# Nanobody mutations at the interface with a bacterial DUF374 protein

The starting design is a nanobody set against a bacterial DUF374 domain-containing protein, which it meets mainly through CDR2 and CDR3.

Target: MKIRSPFLVKTLGFTIACFVRSWISTIFYRYMPETINYDPNQPNLKNRYIYIFWHENLLMPAYHYGNPNISVLISNHSDGEMIAQACKHLGFSLVRGSSTRGGIEAMRNMVKLSKAGGHIAITPDGPKGPRGVIQQGVIYLAAKTGLPIIPLGFAYSSVKRANSWDKFVIPNPFSKVIMVTTPEINIPPEIDKDSLQHHLDHVQNELDRATSIAESILLGKMNKVA

Starting nanobody: QVQLQESGGGLVQPGGSLRLSCAASGSIDSIIVMGWYRQVPGKERELVATINFNDNTYFADSARGRFTISRGNAKNTVYLQMNNLKPEDTAVYYCWSFLDTDGPPDTWGQGTQVTVSS

Residues are numbered sequentially, without an antibody scheme. Binder Leu47, Thr50, Tyr58 and Trp96 gather around Ala116 on a target helix. Phe98 lies against the same helix, while Asp100 and Asp106 pair with basic target side chains. All structures here, and all gains, losses and ties in affinity, are computed estimates rather than measurements.

## CDR3 and the neighbouring CDR2 loop

The first mutant has tyrosine in place of Asp100, which touches target Leu94 and forms salt bridges with Lys88 and Arg96. The mutation is predicted to spare affinity, and the starting design stays. The ring lies against target Ile74, Ala84, Leu94, Val95 and Arg96, so added packing may offset the lost charge pairs.

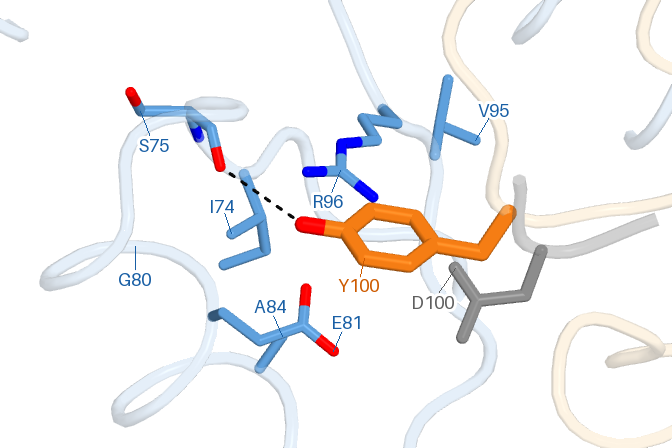
Tyrosine (orange) in place of Asp100 (gray), with target residues (blue) including Ile74, Ala84, Val95 and Arg96. Only one of the repeated predictions is pictured each time, with dashes for its possible hydrogen bonds; a bond that most other predictions lack is treated as absent in the text.

The next combines glutamine in place of Tyr58, asparagine in place of Asp100 and alanine in place of Pro105. Besides the Asp100 contacts, this involves Tyr58 against target Arg48, Ala116 and Gly117, and Pro105 against Asn109. The computed result is probably a loss in affinity. No reliable binding geometry emerges, and no single mutation can be blamed.

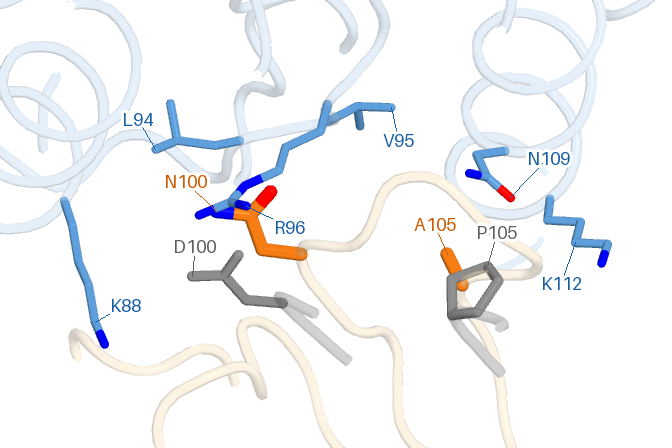
Asparagine in place of Asp100 and alanine in place of Pro105, with target Lys88, Arg96 and Asn109.

With tyrosine in place of Asn54, which only grazes target Gly66, Asn67 and Gly91, predicted affinity decreases relative to the starting design. The complex cannot be placed with confidence, though a large ring may fit poorly here.

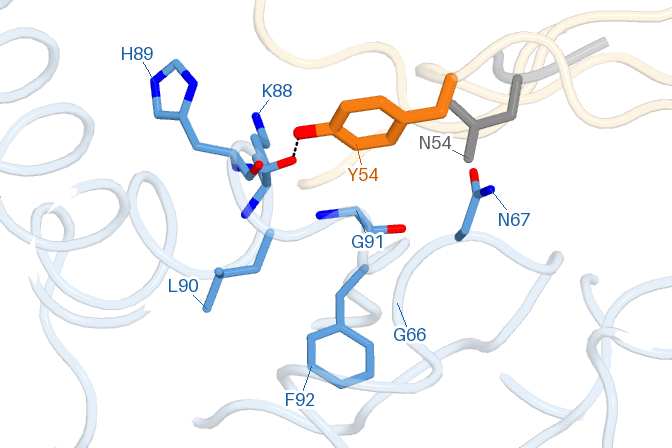
Tyrosine in place of Asn54, with target Gly66, Asn67 and Gly91.

Glutamine in place of Asp106 removes the charge from a residue salt-bridged to target Lys112. The mutation severely compromises predicted affinity. The binder's position becomes uncertain, suggesting that a neutral amide cannot stand in for this acid.

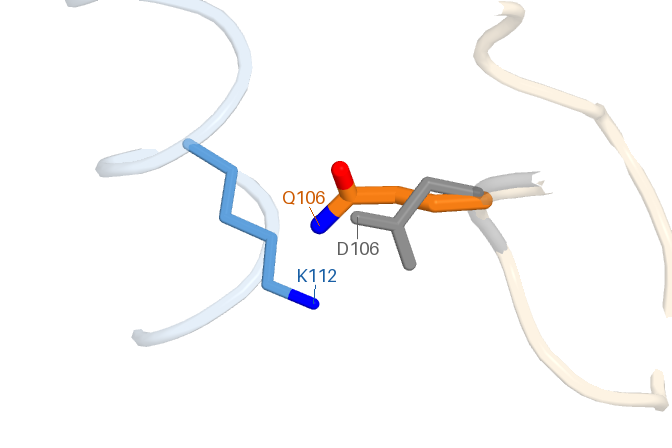
Glutamine in place of Asp106, overlaid on the earlier pose, with target Lys112.

Glycine in place of Phe53, which rests on target Phe92 and Ser93, comes together with glutamate in place of Asp106, the partner of Lys112. The expected result is a large gain in affinity, making this the best design so far. Glu106 keeps the salt bridge, Gly53 makes no lasting contact, and Pro105 leaves target Asn109. A longer acid or a less crowded CDR2 might help, but their effects cannot be separated.

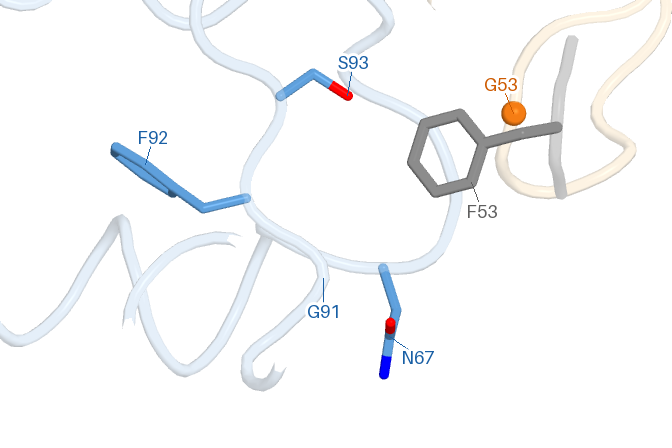
Glycine in place of Phe53, with target Phe92 and Ser93.

## CDR1 and CDR2 along the helix and loops

With leucine in place of Val33, which scarcely reaches target Leu113, predicted affinity increases, and the mutation is carried forward. Leu33 packs against both Leu113 and Ala116, probably filling space beside this hydrophobic helix face. Binder Thr57 also gains a backbone hydrogen bond to target Arg48, and Pro105 returns to Asn109.

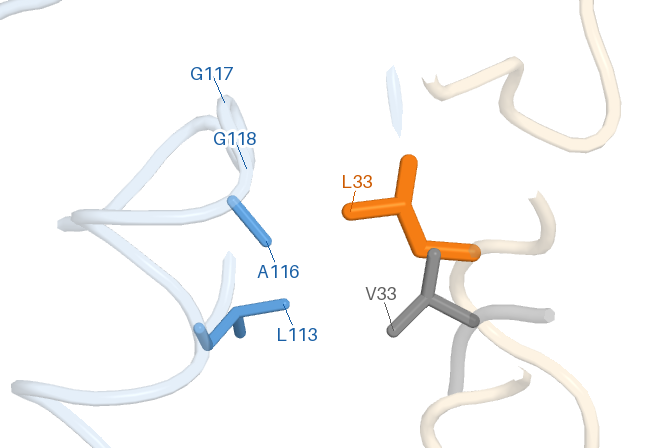
Leucine in place of Val33, with target Leu113 and Ala116.

Arginine in place of Asn54, which now rests on target Asn67, leaves predicted affinity about the same and is not kept. The arginine lies along target Pro68 and Asn69, apparently trading one surface contact for another.

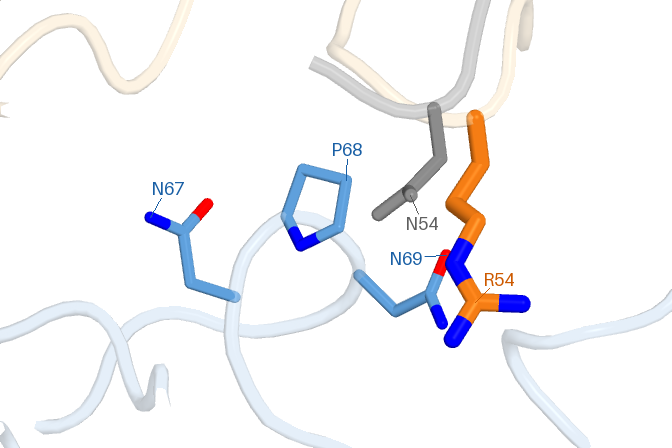
Arginine in place of Asn54, with target Asn67, Pro68 and Asn69.

Tyrosine in place of Ile32 alters a side chain that touches target Ser93 and Leu113. The models point to a probable loss in affinity. The binder shifts and the ring finds no stable partner, while binder Leu33 loses Leu113 and Asp100 loses Leu94 and Arg96. The site seems ill suited to a bulky aromatic group.

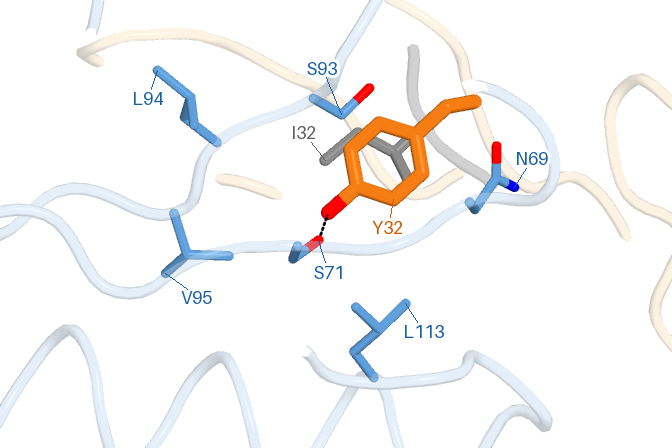
Tyrosine in place of Ile32, with target Ser93, Leu94 and Leu113.

With glycine in place of Ile32, the side chain against target Ser93 and Leu113 is removed altogether, and predicted affinity falls far below the best design so far. The binder again shifts, Leu33 leaves the helix, and the Thr57 hydrogen bond breaks. Isoleucine probably helps seat the surrounding interface.

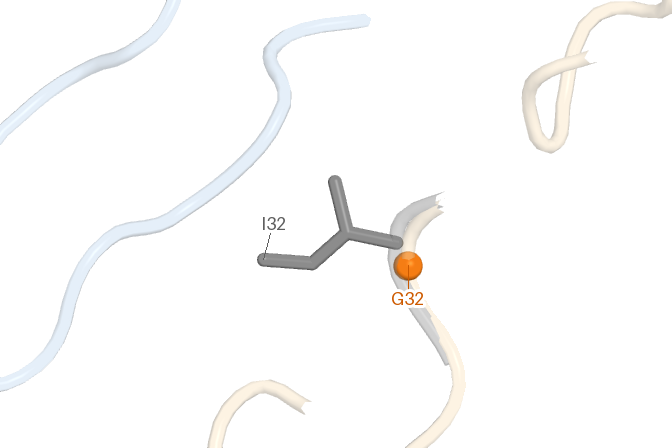
Glycine in place of Ile32, with the old binder overlaid on the new pose and no target residue near enough to draw.

## The CDR3 tip and flanking CDR1 and CDR2 positions

Glutamate in place of Asp100 lengthens an acid that now touches target Leu94 and pairs with Arg96. The mutation spares predicted affinity, and aspartate stays. Glu100 keeps Leu94 but loses the salt bridge, which, as with tyrosine, appears dispensable.

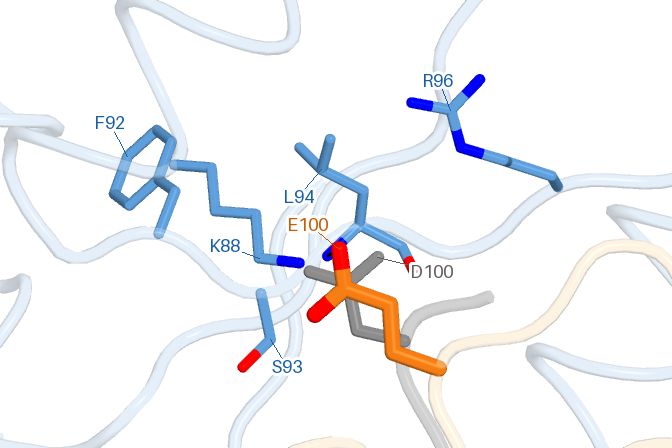
Glutamate in place of Asp100, with target Leu94 and Arg96.

Another mutant pairs valine in place of Ile32, which contacts target Ser93 and Leu113, with arginine in place of Asn56, which skims Pro40, Gln42, Pro68 and His119. The computed effect is probably a loss in affinity. Arg56 hydrogen-bonds to the backbone of target Asn41, but Val32 no longer reaches Leu113 and the Thr57 bond disappears. Losing Leu113 would fit the other results at position 32, although valine is not tested alone.

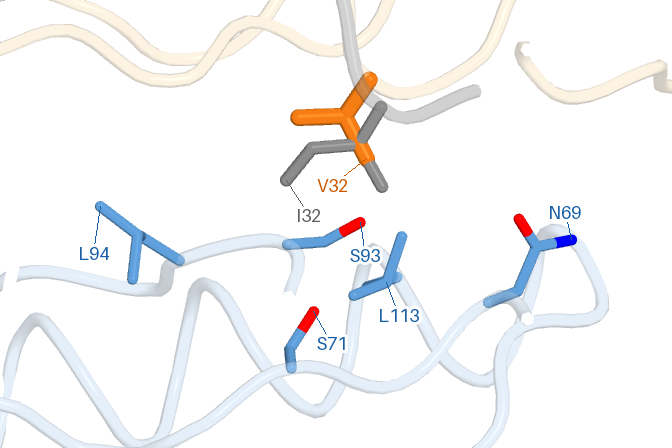
Valine in place of Ile32, with target Ser93 and Leu113.

With glutamate in place of Thr101, which only brushes target Arg96, predicted affinity decreases. The new acid finds no consistent partner, and binder Asp100 loses its bridge to Arg96. Since that bridge seems dispensable, the contacts leave the decline unexplained.

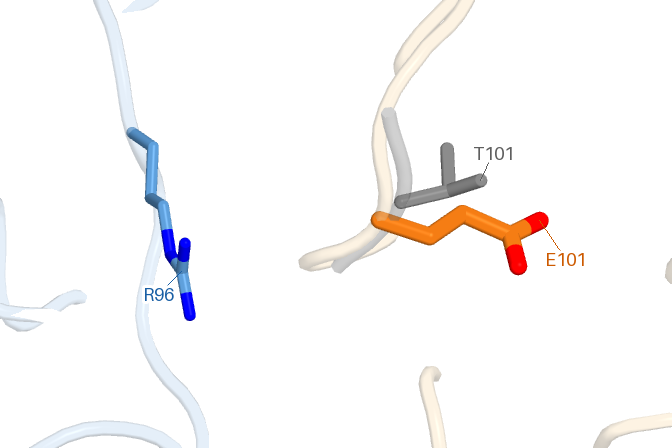
Glutamate in place of Thr101, with target Arg96.

## CDR2 and the helix-facing side of CDR3

Tyrosine in place of Asn54, whose amide rests on target Asn67, is next tested in the best design so far. The mutation compromises predicted affinity here too. The ring touches target Pro68 and Asn69, as arginine did without penalty, so its rigidity or breadth may be responsible.

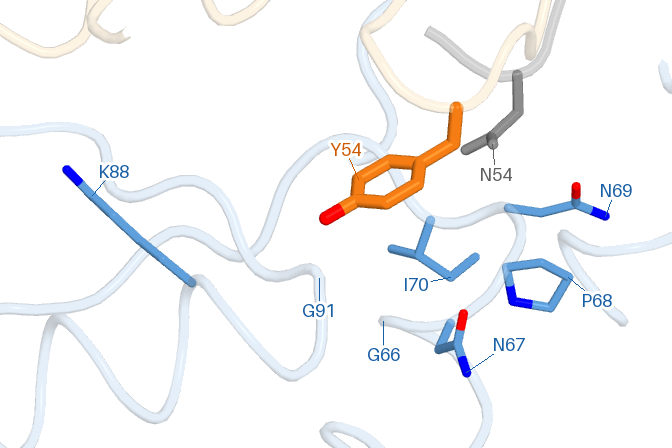
Tyrosine in place of Asn54, with target Asn67, Pro68 and Asn69.

A triple mutant has aspartate in place of Asn52, arginine in place of Asn54 and arginine in place of Asn56. Beforehand, these respectively hydrogen-bond to the backbone of target Pro68, rest on Asn67, and skim the surface around Pro40 and His119. A gain in affinity is predicted, and all three are carried forward. Arg54 hydrogen-bonds to the backbone of target Tyr63 and Gly66, while Arg56 bonds to Asn41 and the Tyr65 backbone and lies against His119. Asp52 gives up the Pro68 bond and only grazes His119. Long hydrogen-bond donors suit exposed carbonyls near a helix end, but neither arginine brought a gain in earlier mutants, so the benefit may depend on the combination.

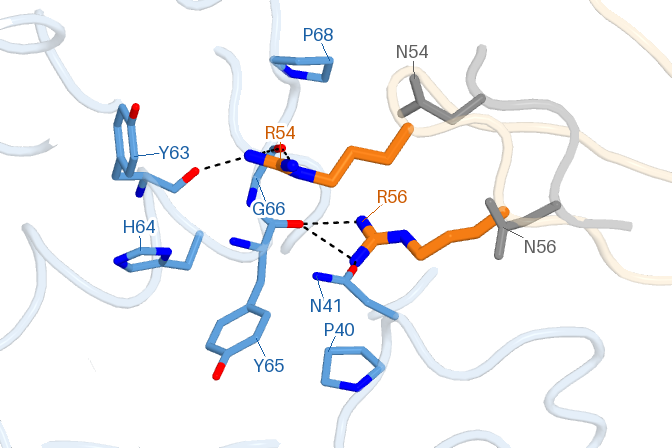
Arginines in place of Asn54 and Asn56, with target Asn41, Tyr63, Tyr65 and Gly66.

Glutamine in place of Arg56, alanine in place of Tyr58 and tyrosine in place of Phe98 are introduced together. The old residues engage target Asn41, Tyr65 and His119; Arg48, Ala116 and Gly117; and Asn109 and Leu113, respectively. Predicted affinity drops steeply relative to the best design so far. No dependable complex is modelled, and the loss cannot be divided among the disturbed sites.

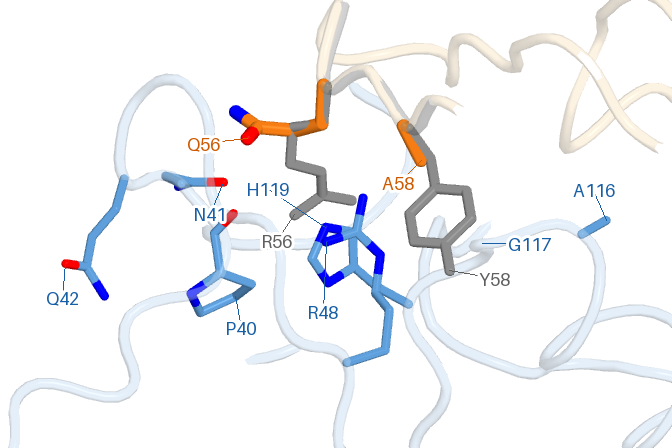
Glutamine in place of Arg56 and alanine in place of Tyr58, overlaid on the earlier pose, with target Asn41, Arg48, Ala116 and His119.

Glutamate in place of Phe98 changes the ring lying on target Asn109 and Leu113. The mutation greatly compromises predicted affinity. The binder has no well-defined placement, plausibly because a charged group cannot replace nonpolar packing against leucine.

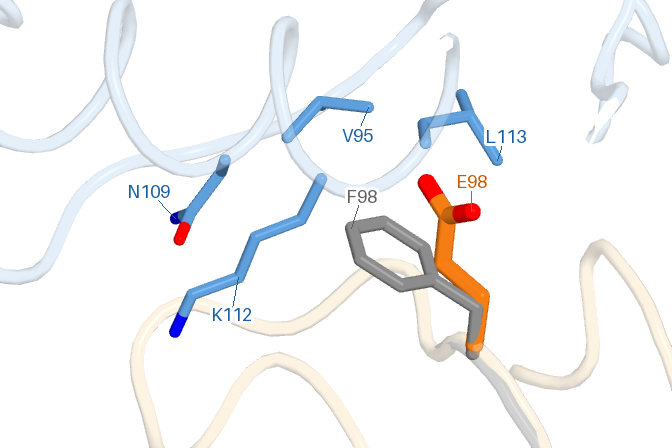
Glutamate in place of Phe98, overlaid on the earlier pose, with target Asn109, Lys112 and Leu113.

## The resulting interface

The best design overall carries Leu33, Asp52, Gly53, Arg54, Arg56 and Glu106. Its interface is modelled with confidence, and its predicted affinity is far above that of the start.

Final nanobody: QVQLQESGGGLVQPGGSLRLSCAASGSIDSIILMGWYRQVPGKERELVATIDGRDRTYFADSARGRFTISRGNAKNTVYLQMNNLKPEDTAVYYCWSFLDTDGPPETWGQGTQVTVSS

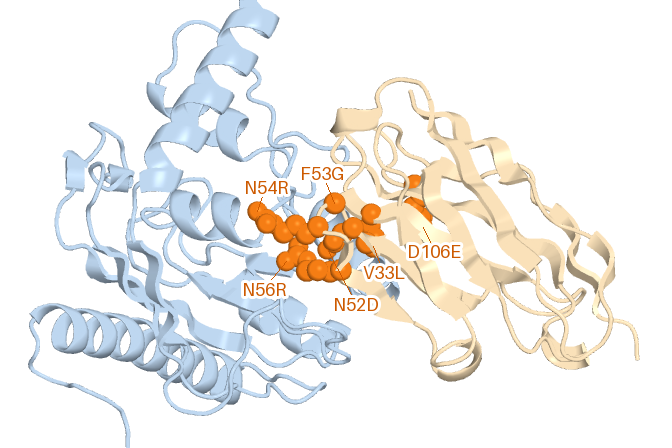
The final complex, with the target pale blue, the binder pale orange and side chains differing from the start as orange spheres.

The predictions favor hydrophobic cover for target Leu113 and Ala116: isoleucine at binder position 32, leucine at 33 and phenylalanine at 98. Binder Leu47, Thr50, Tyr58 and Trp96 complete this patch, though none is tested alone. The models also favor an acid at 106 facing target Lys112. In CDR2 they favor Arg54 and Arg56 reaching the target's Tyr63 to Gly66 backbone and Asn41, in company with Asp52 and Gly53. Position 100, near target Arg96, tolerates aspartate, glutamate or tyrosine.

They disfavor shrinking or enlarging Ile32, tyrosine at 54, glutamate at 98 or 101, and neutralizing 106. Both mutants that replace Tyr58 also fare worse in prediction, although each carries other mutations.